User: The target is a pyridoxamine 5'-phosphate oxidase family protein from Streptomyces, and the sequence below may be one domain of it. The binder is a 93-residue minibinder. Here are both starting sequences.
Target: MTHRLPPDLRRTVELDPDEALRLLSSVPLGRIVFPIDFPKWALPAVRPVNHILDDGDIIVCARNGAILTAPTEQADSQGVAVAYQADEIDHNTGLRWSVVATGHCHLVTNPEQVARYRAALRPQSDRGPDHVVRIQPDLVTGIRRAVSD
Starting binder: SEEKKKEREKKLEELEEKFKENFKIWEKLKDAGNYGYYPKLMINEALLQFEKLKEMAKNGDVNFEEGYERLKVLLLQAIITGITMLKKIKKKQ

The predicted pose of the binder on its target:
Amino acid sequence: MTHRLPPDLRRTVELDPDEALRLLSSVPLGRIVFPIDFPKWALPAVRPVNHILDDGDIIVCARNGAILTAPTEQADSQGVAVAYQADEIDHNTGLRWSVVATGHCHLVTNPEQVARYRAALRPQSDRGPDHVVRIQPDLVTGIRRAVSD
Amino acid sequence: SEEKKKEREKKLEELEEKFKENFKIWEKLKDAGNYGYYPKLMINEALLQFEKLKEMAKNGDVNFEEGYERLKVLLLQAIITGITMLKKIKKKQ
Repeated sequence: MTHRLPPDLRRTVELDPDEALRLLSSVPLGRIVFPIDFPKWALPAVRPVNHILDDGDIIVCARNGAILTAPTEQADSQGVAVAYQADEIDHNTGLRWSVVATGHCHLVTNPEQVARYRAALRPQSDRGPDHVVRIQPDLVTGIRRAVSD
Repeated sequence: SEEKKKEREKKLEELEEKFKENFKIWEKLKDAGNYGYYPKLMINEALLQFEKLKEMAKNGDVNFEEGYERLKVLLLQAIITGITMLKKIKKKQ
């Protein structure tokens, strides 16, 4: 039994934002990181979700309303501060790339947009209510592993 | 084995150093509104993962190495995000 360690990850290259968003759009899944317990310590909650990109915005459908509904319904134009992360990790070679978009999110309320986004994200839903959330990135950062060959 | 246990302890020490770097960056951002808030979210998530990773090392969990790689990436991402936010704050001043 030989335990093979991941490849050397010492060499990483920063991505420019456009390439980072392109990589983000190349996978269907990511993780939204959002705050809970606002009063004392901003404890993160991490939820895996499917996403699409629409003109640079990240669109997700969240089944559970706990993510973001209260702050965005009554909030000013800033919305809820979130981070969104997606990556591709190869089982044998380790990290290929990782992208984080930080920004604000809002609930999508226009019924025609909601229907369009739900169709693109999930062709149908037979479970409880979904929320369509738009994340508008303020900052996009990314890294990829530079392969020596 | 005892050899793997030592390797895992070294990896935990490496992560502690990356946490120190993240905290230094966050100290410069903590009063900068949302720019302080984003690094705080990422660091807090990394701390939760670090506690899980320490437990994996204690228990000899075979998933330790995968968890280490994922946390290392998260901490590097947090550093890069924080540095970029610092640059944006300085340009606006």
Where on the target does the binder sit, and what does it use to hold on?

Reply: The site is mostly a face of target strands, with nonpolar residues such as V33, V46, A81, V100 and L139 set among polar or charged ones: E14, D87, S98, H104 and D138. A loop containing P35, W41, L43 and P44 borders it. The binder covers this face with its second and third helices. On helix 2, Y38 reaches G103 and D138, while L41, N44, E45 and L48 lie near the P44 loop. On helix 3, R70 pairs with D87, Q77 sits over S98 and V100, and T84 and M85 rest on L139. All of this comes from computation, the structures and the binding outcomes alike; none of it is a laboratory measurement.

User: Tell me whether Y38F, K40L and K88L together leave the binder binding the target better or worse than the parent sequence.

Reply: Worse, according to the prediction, so the parent sequence stays as it was. In the parent, Y38 on helix 2 packs against the target's A81, T102 and G103 and hydrogen-bonds to D138 and the backbone of G103. K40 only grazes W41 and A42, and K88 on helix 3 hydrogen-bonds to the backbone of D138. The model finds no reliable placement for the variant, so its new contacts are unknown. A likely factor is lost polarity, since neither phenylalanine nor leucine can make a side-chain hydrogen bond. The three mutations are not separated.

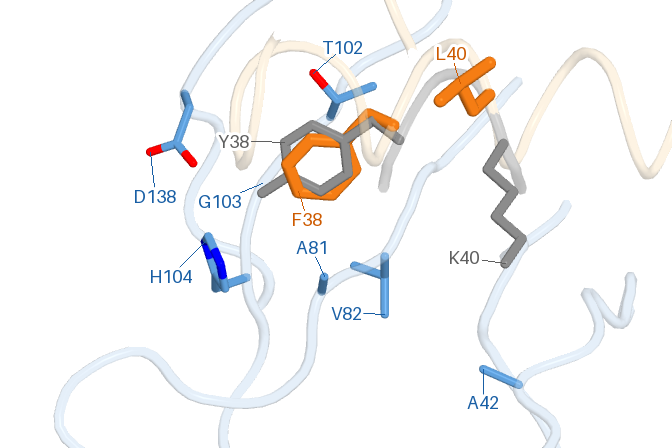
Y38F and K40L in close-up near the target's A81, T102, G103 and D138, with the old side chains gray, the new ones orange and the target's residues blue. These views use one predicted model apiece and draw its polar contacts as dashes; some don't hold up in repeat predictions, and the text doesn't count them.

User: In the computational model, does N44W tighten or loosen the complex with the target?

Reply: It loosens the modelled complex, and N44 stays. This helix 2 residue packs on the target's P44 and hydrogen-bonds to the backbone of A42. Tryptophan is much larger and the model cannot place the variant with confidence. As the only mutation here, it carries the result alone; the probable trouble is too much bulk against the loop.

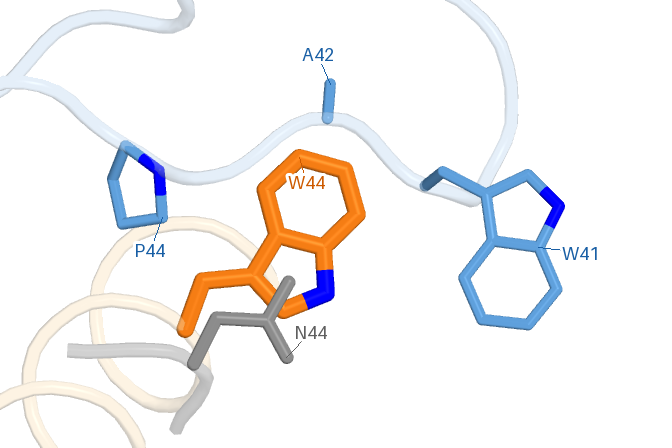
N44W in close-up, with the target's W41, A42 and P44.

User: Could you give me your verdict on Y38W, E45R and V73A combined: a help, a hindrance, or neither for binding the target?

Reply: A hindrance, by the model's reckoning; the parent sequence is unchanged. Y38 again gives up its contacts with G103 and D138. E45, on the same helix, packs on the target's P44 and V46, and V73 on helix 3 packs on L95. What replaces these contacts is unclear, because the variant has no trustworthy pose. Tryptophan may simply be too large for the place tyrosine fills, but the blame could equally lie with either of the other mutations.

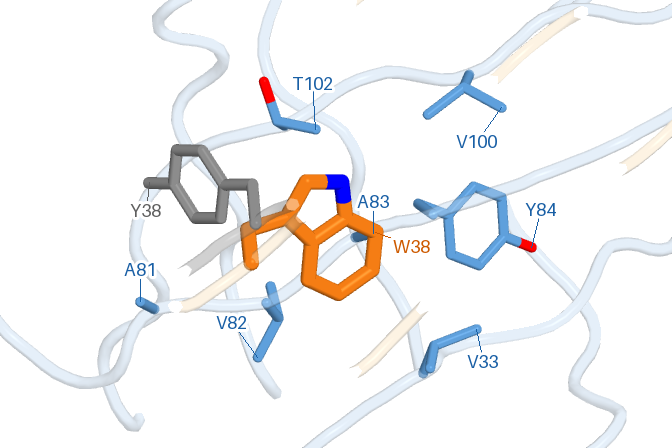
Y38W in close-up, the variant laid onto the earlier design's pose, with the target's A81, V82, V100 and T102.

User: Would T84R leave the binder binding the target any differently from the parent sequence?

Reply: Yes, more weakly, the prediction says, so T84 is kept. T84 lies on helix 3 and packs on the target's L139. Arginine is longer and charged, but the model does not settle on where it goes. The known contacts therefore don't explain the loss, although this single mutation is clearly its source.

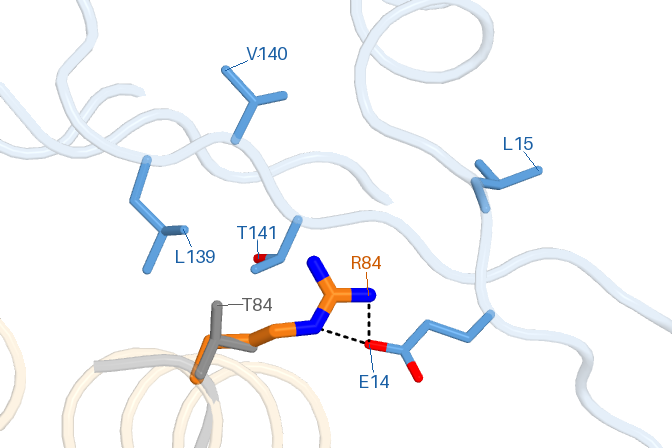
T84R in close-up, with the target's E14, L139, V140 and T141.

User: Is the variant with Y38N, Q77W and I80T better, worse, or the same as the parent sequence for binding the target?

Reply: Worse, as predicted, and nothing is carried forward. Y38 loses its place beside G103 and D138. On helix 3, Q77 packs on the target's S98, V100 and I143, and I80 packs on E14. The variant's own contacts can't be read with any confidence. Asparagine is polar like tyrosine but has no aromatic ring, which may be part of the problem; the shares of Q77W and I80T remain unknown.

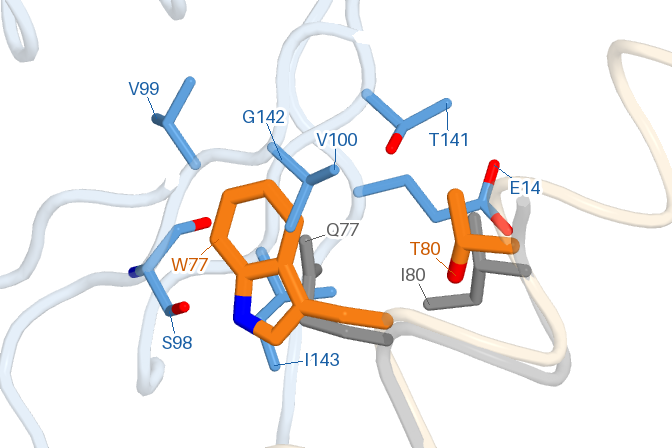
Q77W and I80T in close-up, the variant laid onto the earlier design's pose, with the target's E14, S98, V100 and I143.

User: Which better describes the variant with K72L, T81V and K88Y: a stronger binder than the parent sequence, or a weaker one?

Reply: A weaker one in the predictions, so the parent sequence stands. All three positions are on helix 3. K72 packs on the target's L9, T81 hydrogen-bonds to T141, and K88 hydrogen-bonds to the backbone of D138. The replacement contacts are unresolved. One plausible cost is at T81, because valine cannot make threonine's hydrogen bond, but the trio was only tested together.

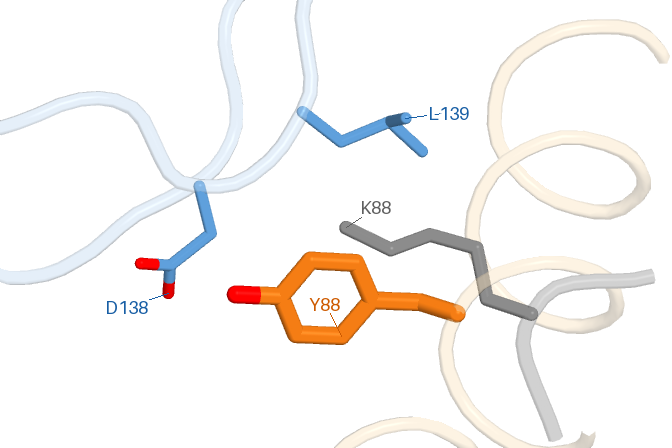
K88Y in close-up, the variant laid onto the earlier design's pose, with the target's D138 and L139.

User: Tell me whether M42L with T84R leaves the binder binding the target better or worse than the parent sequence.

Reply: Better, the model predicts, and both mutations enter the parent sequence. L42, on helix 2, packs on the target's V100 just as M42 did. R84 keeps the packing on L139 and adds a salt bridge with E14 and a hydrogen bond to the backbone of V140. Some contacts are lost, including N44's hydrogen bond to the backbone of A42. T84R alone is predicted to weaken binding, so M42L evidently helps once R84 is present, perhaps because leucine suits the nonpolar V100. M42L has not been tested by itself.

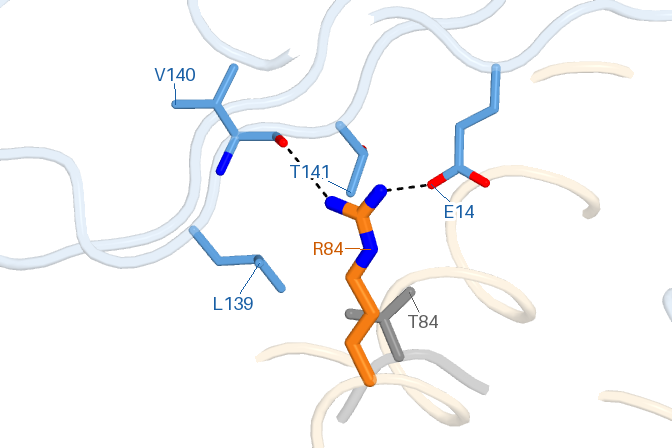
T84R in close-up, with the target's E14, L139, V140 and T141.

User: In the computational model, do N34S, E66K and E69Q tighten or loosen the complex with the target?

Reply: They loosen it by a large margin in the model, and all three are dropped. The contacts do little to explain this. N34 on helix 2 only brushes the target's D76 and H104, E66 on helix 3 only brushes I89 and H91, and E69 has no lasting contact. The variant lacks a dependable pose. E66K does reverse a charge, which could matter, but that is a guess among three mutations.

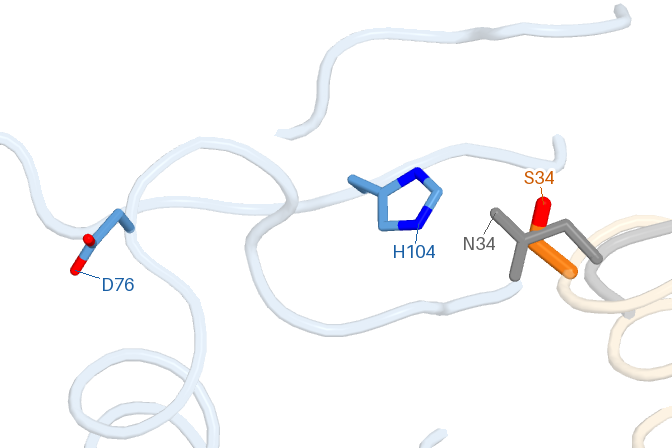
N34S in close-up, with the target's D76 and H104.

User: Could you give me your verdict on K18R, Y38H and E66Q: a help, a hindrance, or neither for binding the target?

Reply: Neither, really; predicted binding is about equal, and the parent sequence is retained. K18 on helix 1 touches nothing steadily, before or after, and E66 loses only a glancing contact. H38 still packs on the target's T102 and G103. It gives up Y38's hydrogen bonds to H104 and D138 but gains others to the backbones of V82 and G103. Histidine is both aromatic and polar, which may be why it stands in for tyrosine tolerably here.

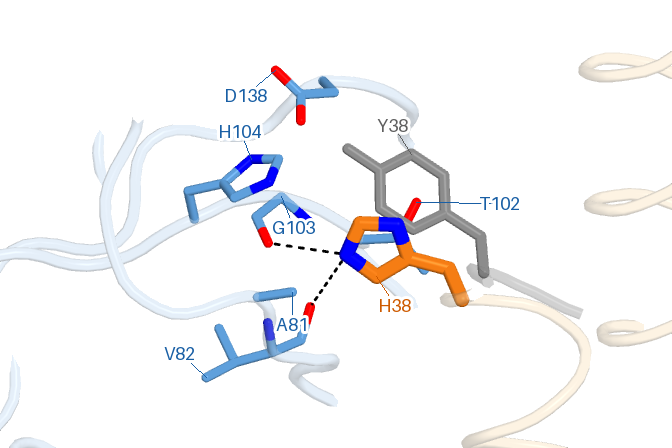
Y38H in close-up, with the target's V82, G103, H104 and D138.

User: Would E69Q plus Q77M leave the binder binding the target any differently from the parent sequence?

Reply: Yes, more weakly in the prediction, so neither is adopted. E69 has no steady target contact. Q77 is far more engaged: it packs on the target's S98, V100 and I143 and hydrogen-bonds to S98, including its backbone. No firm pose emerges for the variant. Methionine could still pack but lacks glutamine's amide, so the lost hydrogen bonds are the likelier cause, with E69Q not ruled out.

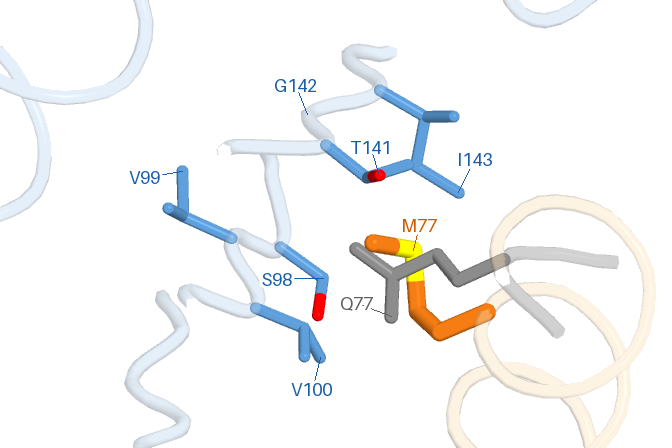
Q77M in close-up, with the target's S98, V100 and I143.

User: Is the variant with N44I, R70Y and I79Y better, worse, or the same as the parent sequence for binding the target?

Reply: Far worse, by prediction, and the parent sequence does not change. R70 on helix 3 forms a salt bridge with the target's D87 and packs on I89. N44 now only skims W41, and I79 makes no lasting contact. The new arrangement is uncertain. Tyrosine carries no positive charge to pair with D87, which probably hurts, though the other two mutations may contribute.

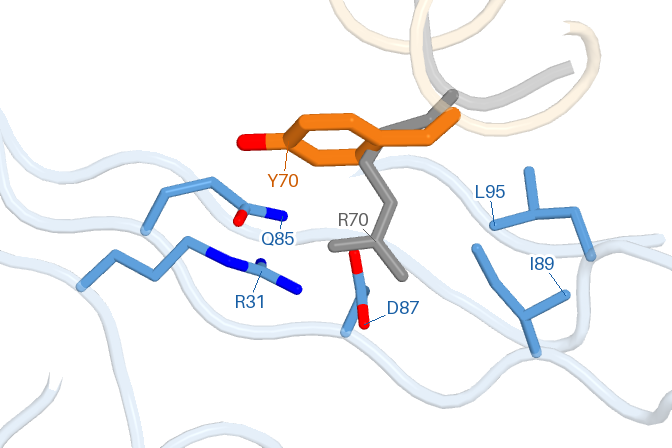
R70Y in close-up, with the target's R31, D87 and I89.

User: Which better describes the variant with Y37F, L42F and L76W: a stronger binder than the parent sequence, or a weaker one?

Reply: A much weaker one, the model says, so all three are set aside. On helix 2, Y37 packs on the target's A81 and L42 on V100; on helix 3, L76 packs on I143. The model gives no clear view of the replacements. L42F and L76W both put larger rings where leucine already packs, and that extra bulk may not fit. Which mutation matters most can't be told.

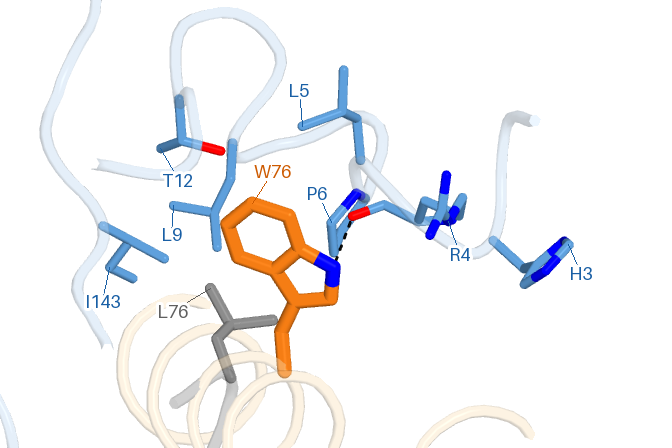
L76W in close-up, with the target's L9, T12 and I143.

User: Tell me whether N34S, Y37I and V73T leave the binder binding the target better or worse than the parent sequence.

Reply: Better, in the predictions, and all three are carried forward. Yet the contacts barely move. S34 loses only N34's light touch on the target's D76 and H104, I37 packs on A81 as Y37 did, and T73 packs on L95 and I143 as V73 did. The contacts therefore don't account for the gain, and it can't be assigned to one mutation. The design does show that these three residues are compatible with the site.

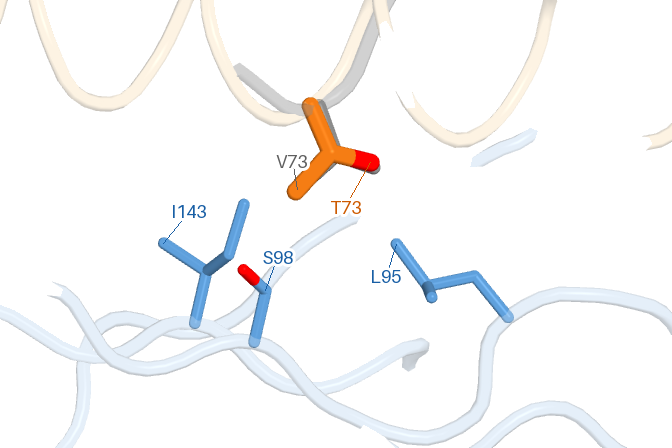
V73T in close-up, with the target's L95, S98 and I143.

User: In the computational model, do Y38M, R70F and I80V tighten or loosen the complex with the target?

Reply: They loosen the modelled complex severely, and the parent sequence is kept. Y38 packs on the target's T102, G103, H104 and D138 and hydrogen-bonds to the last two. R70 has its salt bridge with D87, and I80 packs on E14 and T141. The variant's pose is not reliable. Methionine and phenylalanine can't replace those polar interactions, a reasonable explanation for much of the loss, though I80V came along too.

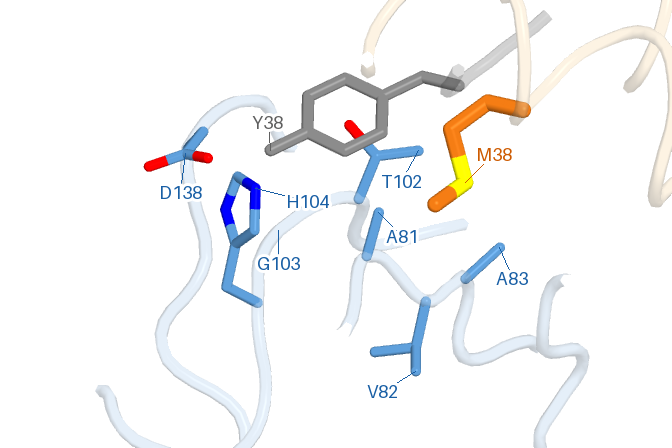
Y38M in close-up, with the target's T102, G103, H104 and D138.

User: Could you give me your verdict on E45Y, R70H and R84K: a help, a hindrance, or neither for binding the target?

Reply: A help, as modelled, and all three join the parent sequence. E45 gives up a salt bridge with the target's R31, but Y45 packs on V33 and V46. H70 replaces the salt bridge to D87 with a hydrogen bond. K84 keeps the salt bridge with E14 and packs on L139 and T141. A likely contributor is Y45, whose aromatic ring suits nonpolar valines, but the gain belongs to the set.

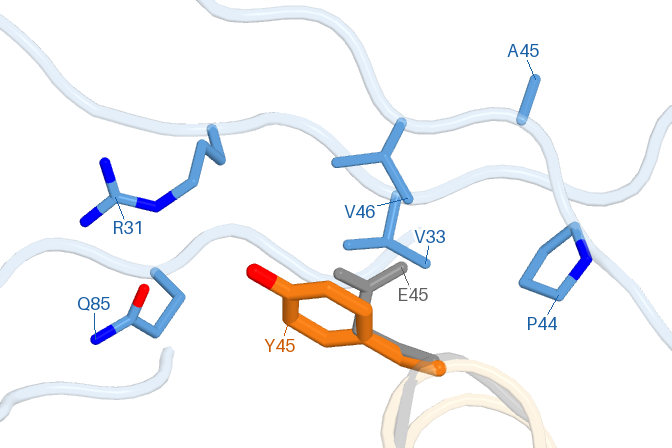
E45Y in close-up, with the target's R31, V33, V46 and Q85.

User: Would Y38A, N44W and I80Q leave the binder binding the target any differently from the parent sequence?

Reply: Yes, far more weakly, on the model's prediction, so none is kept. Here the new contacts are visible. A38 retains only T102, losing G103, H104 and D138. W44 gains packing on the target's W41, A42 and P44, while Q80 merely grazes E14, T141 and I143. Extra contact at the loop evidently doesn't rescue the design. Alanine is too small and nonpolar to replace tyrosine's interactions, which probably costs a good deal, but the mutations aren't separated.

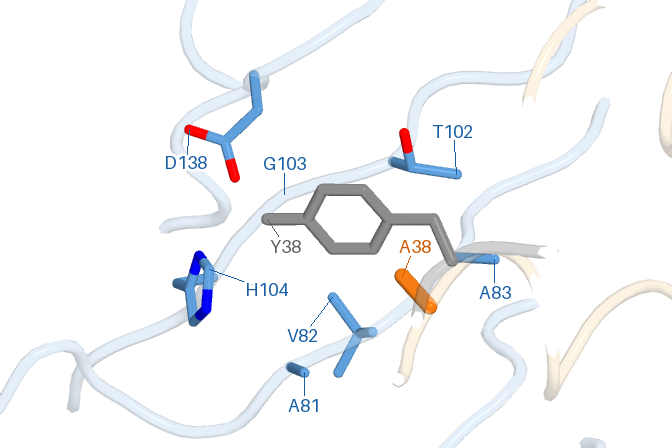
Y38A in close-up, with the target's T102, G103, H104 and D138.

User: Is the variant with L48F, T81Y and M85F better, worse, or the same as the parent sequence for binding the target?

Reply: Far worse, the prediction indicates, and the parent sequence remains. L48 on helix 2 packs on the target's L43, while T81 and M85 on helix 3 both pack on L139. The variant can't be placed confidently. All three mutations introduce a large aromatic ring, so crowding is a fair suspicion, without showing which ring does the harm.

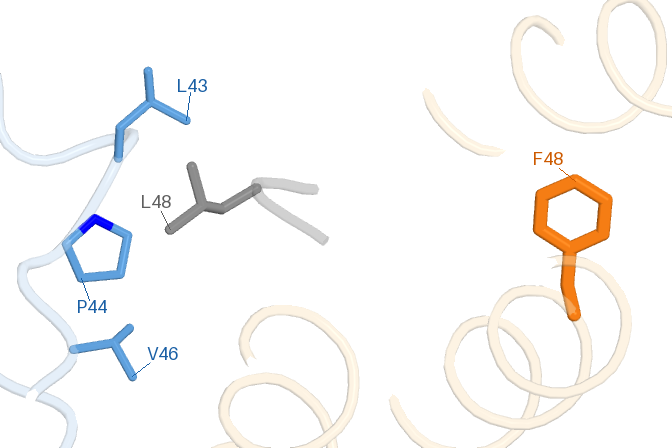
L48F in close-up, the variant laid onto the earlier design's pose, with the target's L43, P44 and V46.

User: Which better describes the N44G variant: a stronger binder than the parent sequence, or a weaker one?

Reply: A stronger one, the model predicts, and G44 is carried forward. N44 packs on the target's P44, whereas G44 only skims L43 and P44. Its neighbours gain instead: L41 packs on V33, L47 packs on L43, and Y45 hydrogen-bonds to Q85. Glycine has no bulky side chain, which may give helix 2 room to settle against the loop. This is a single mutation, so the predicted gain is its own.

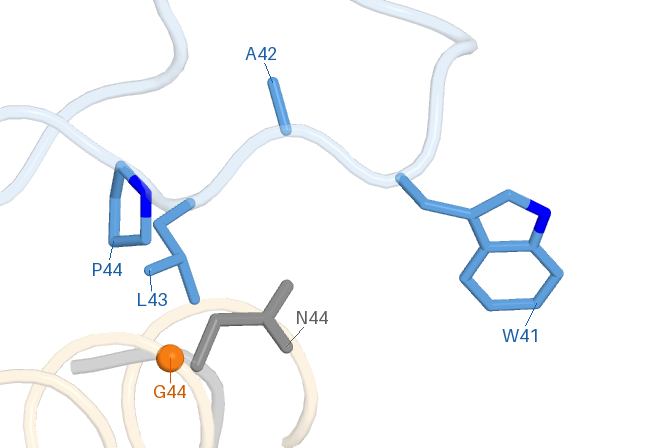
N44G in close-up, with the target's W41, A42, L43 and P44.

User: Where does that leave the parent sequence after all these designs?

Reply: This is the overall best, predicted to bind far better than the starting binder. It carries N34S, Y37I, M42L, N44G, E45Y, R70H, V73T and T84K, and its modelled interface is confident.
Final binder: SEEKKKEREKKLEELEEKFKENFKIWEKLKDAGSYGIYPKLLIGYALLQFEKLKEMAKNGDVNFEEGYEHLKTLLLQAIITGIKMLKKIKKKQ

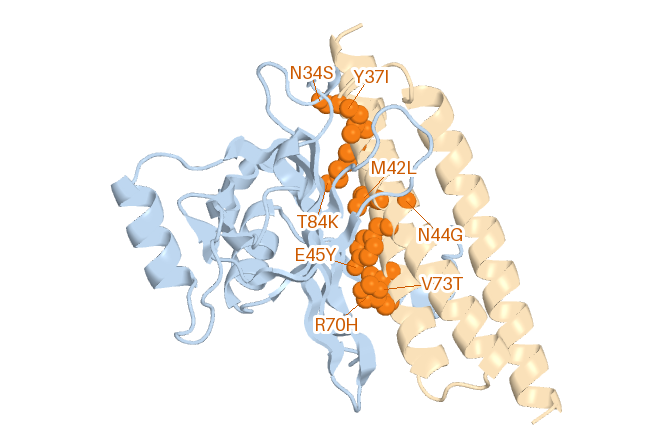
The whole final complex, with the target pale blue, the binder pale orange, and the side chains that differ from the start shown as orange spheres.

User: So what does this target want from a binder?

Reply: The predictions favor a polar aromatic residue at 38, facing the target's G103, H104 and D138. Tyrosine is retained throughout, histidine is about equal in its one combination, and F, W, N, M and A all appear in losing sets. Position 44 gives the clearest lesson: keep it small beside the P44 loop, since glycine helps and tryptophan hurts when each is tested alone.

Around these, the predictions favor leucine at 42 against V100, and leucines at 41, 47 and 48 along V33 and the L43 loop. Tyrosine at 45 looks good against V33 and V46. On helix 3, keep Q77 for S98, and a positive charge at 84 for E14, but only in the right setting, because T84R alone is predicted to hurt. At 70, a partner for D87 looks useful: arginine and histidine fit, while tyrosine and phenylalanine fall in losing sets. T73, I80, T81 and M85 complete the packing on L95, T141 and L139.

Avoid adding large rings at 42, 76, 48, 81 or 85, and avoid trading away hydrogen bonds for grease at 38 or 77. Most of these warnings come from combined mutations, so they are leanings to test one at a time, not settled rules.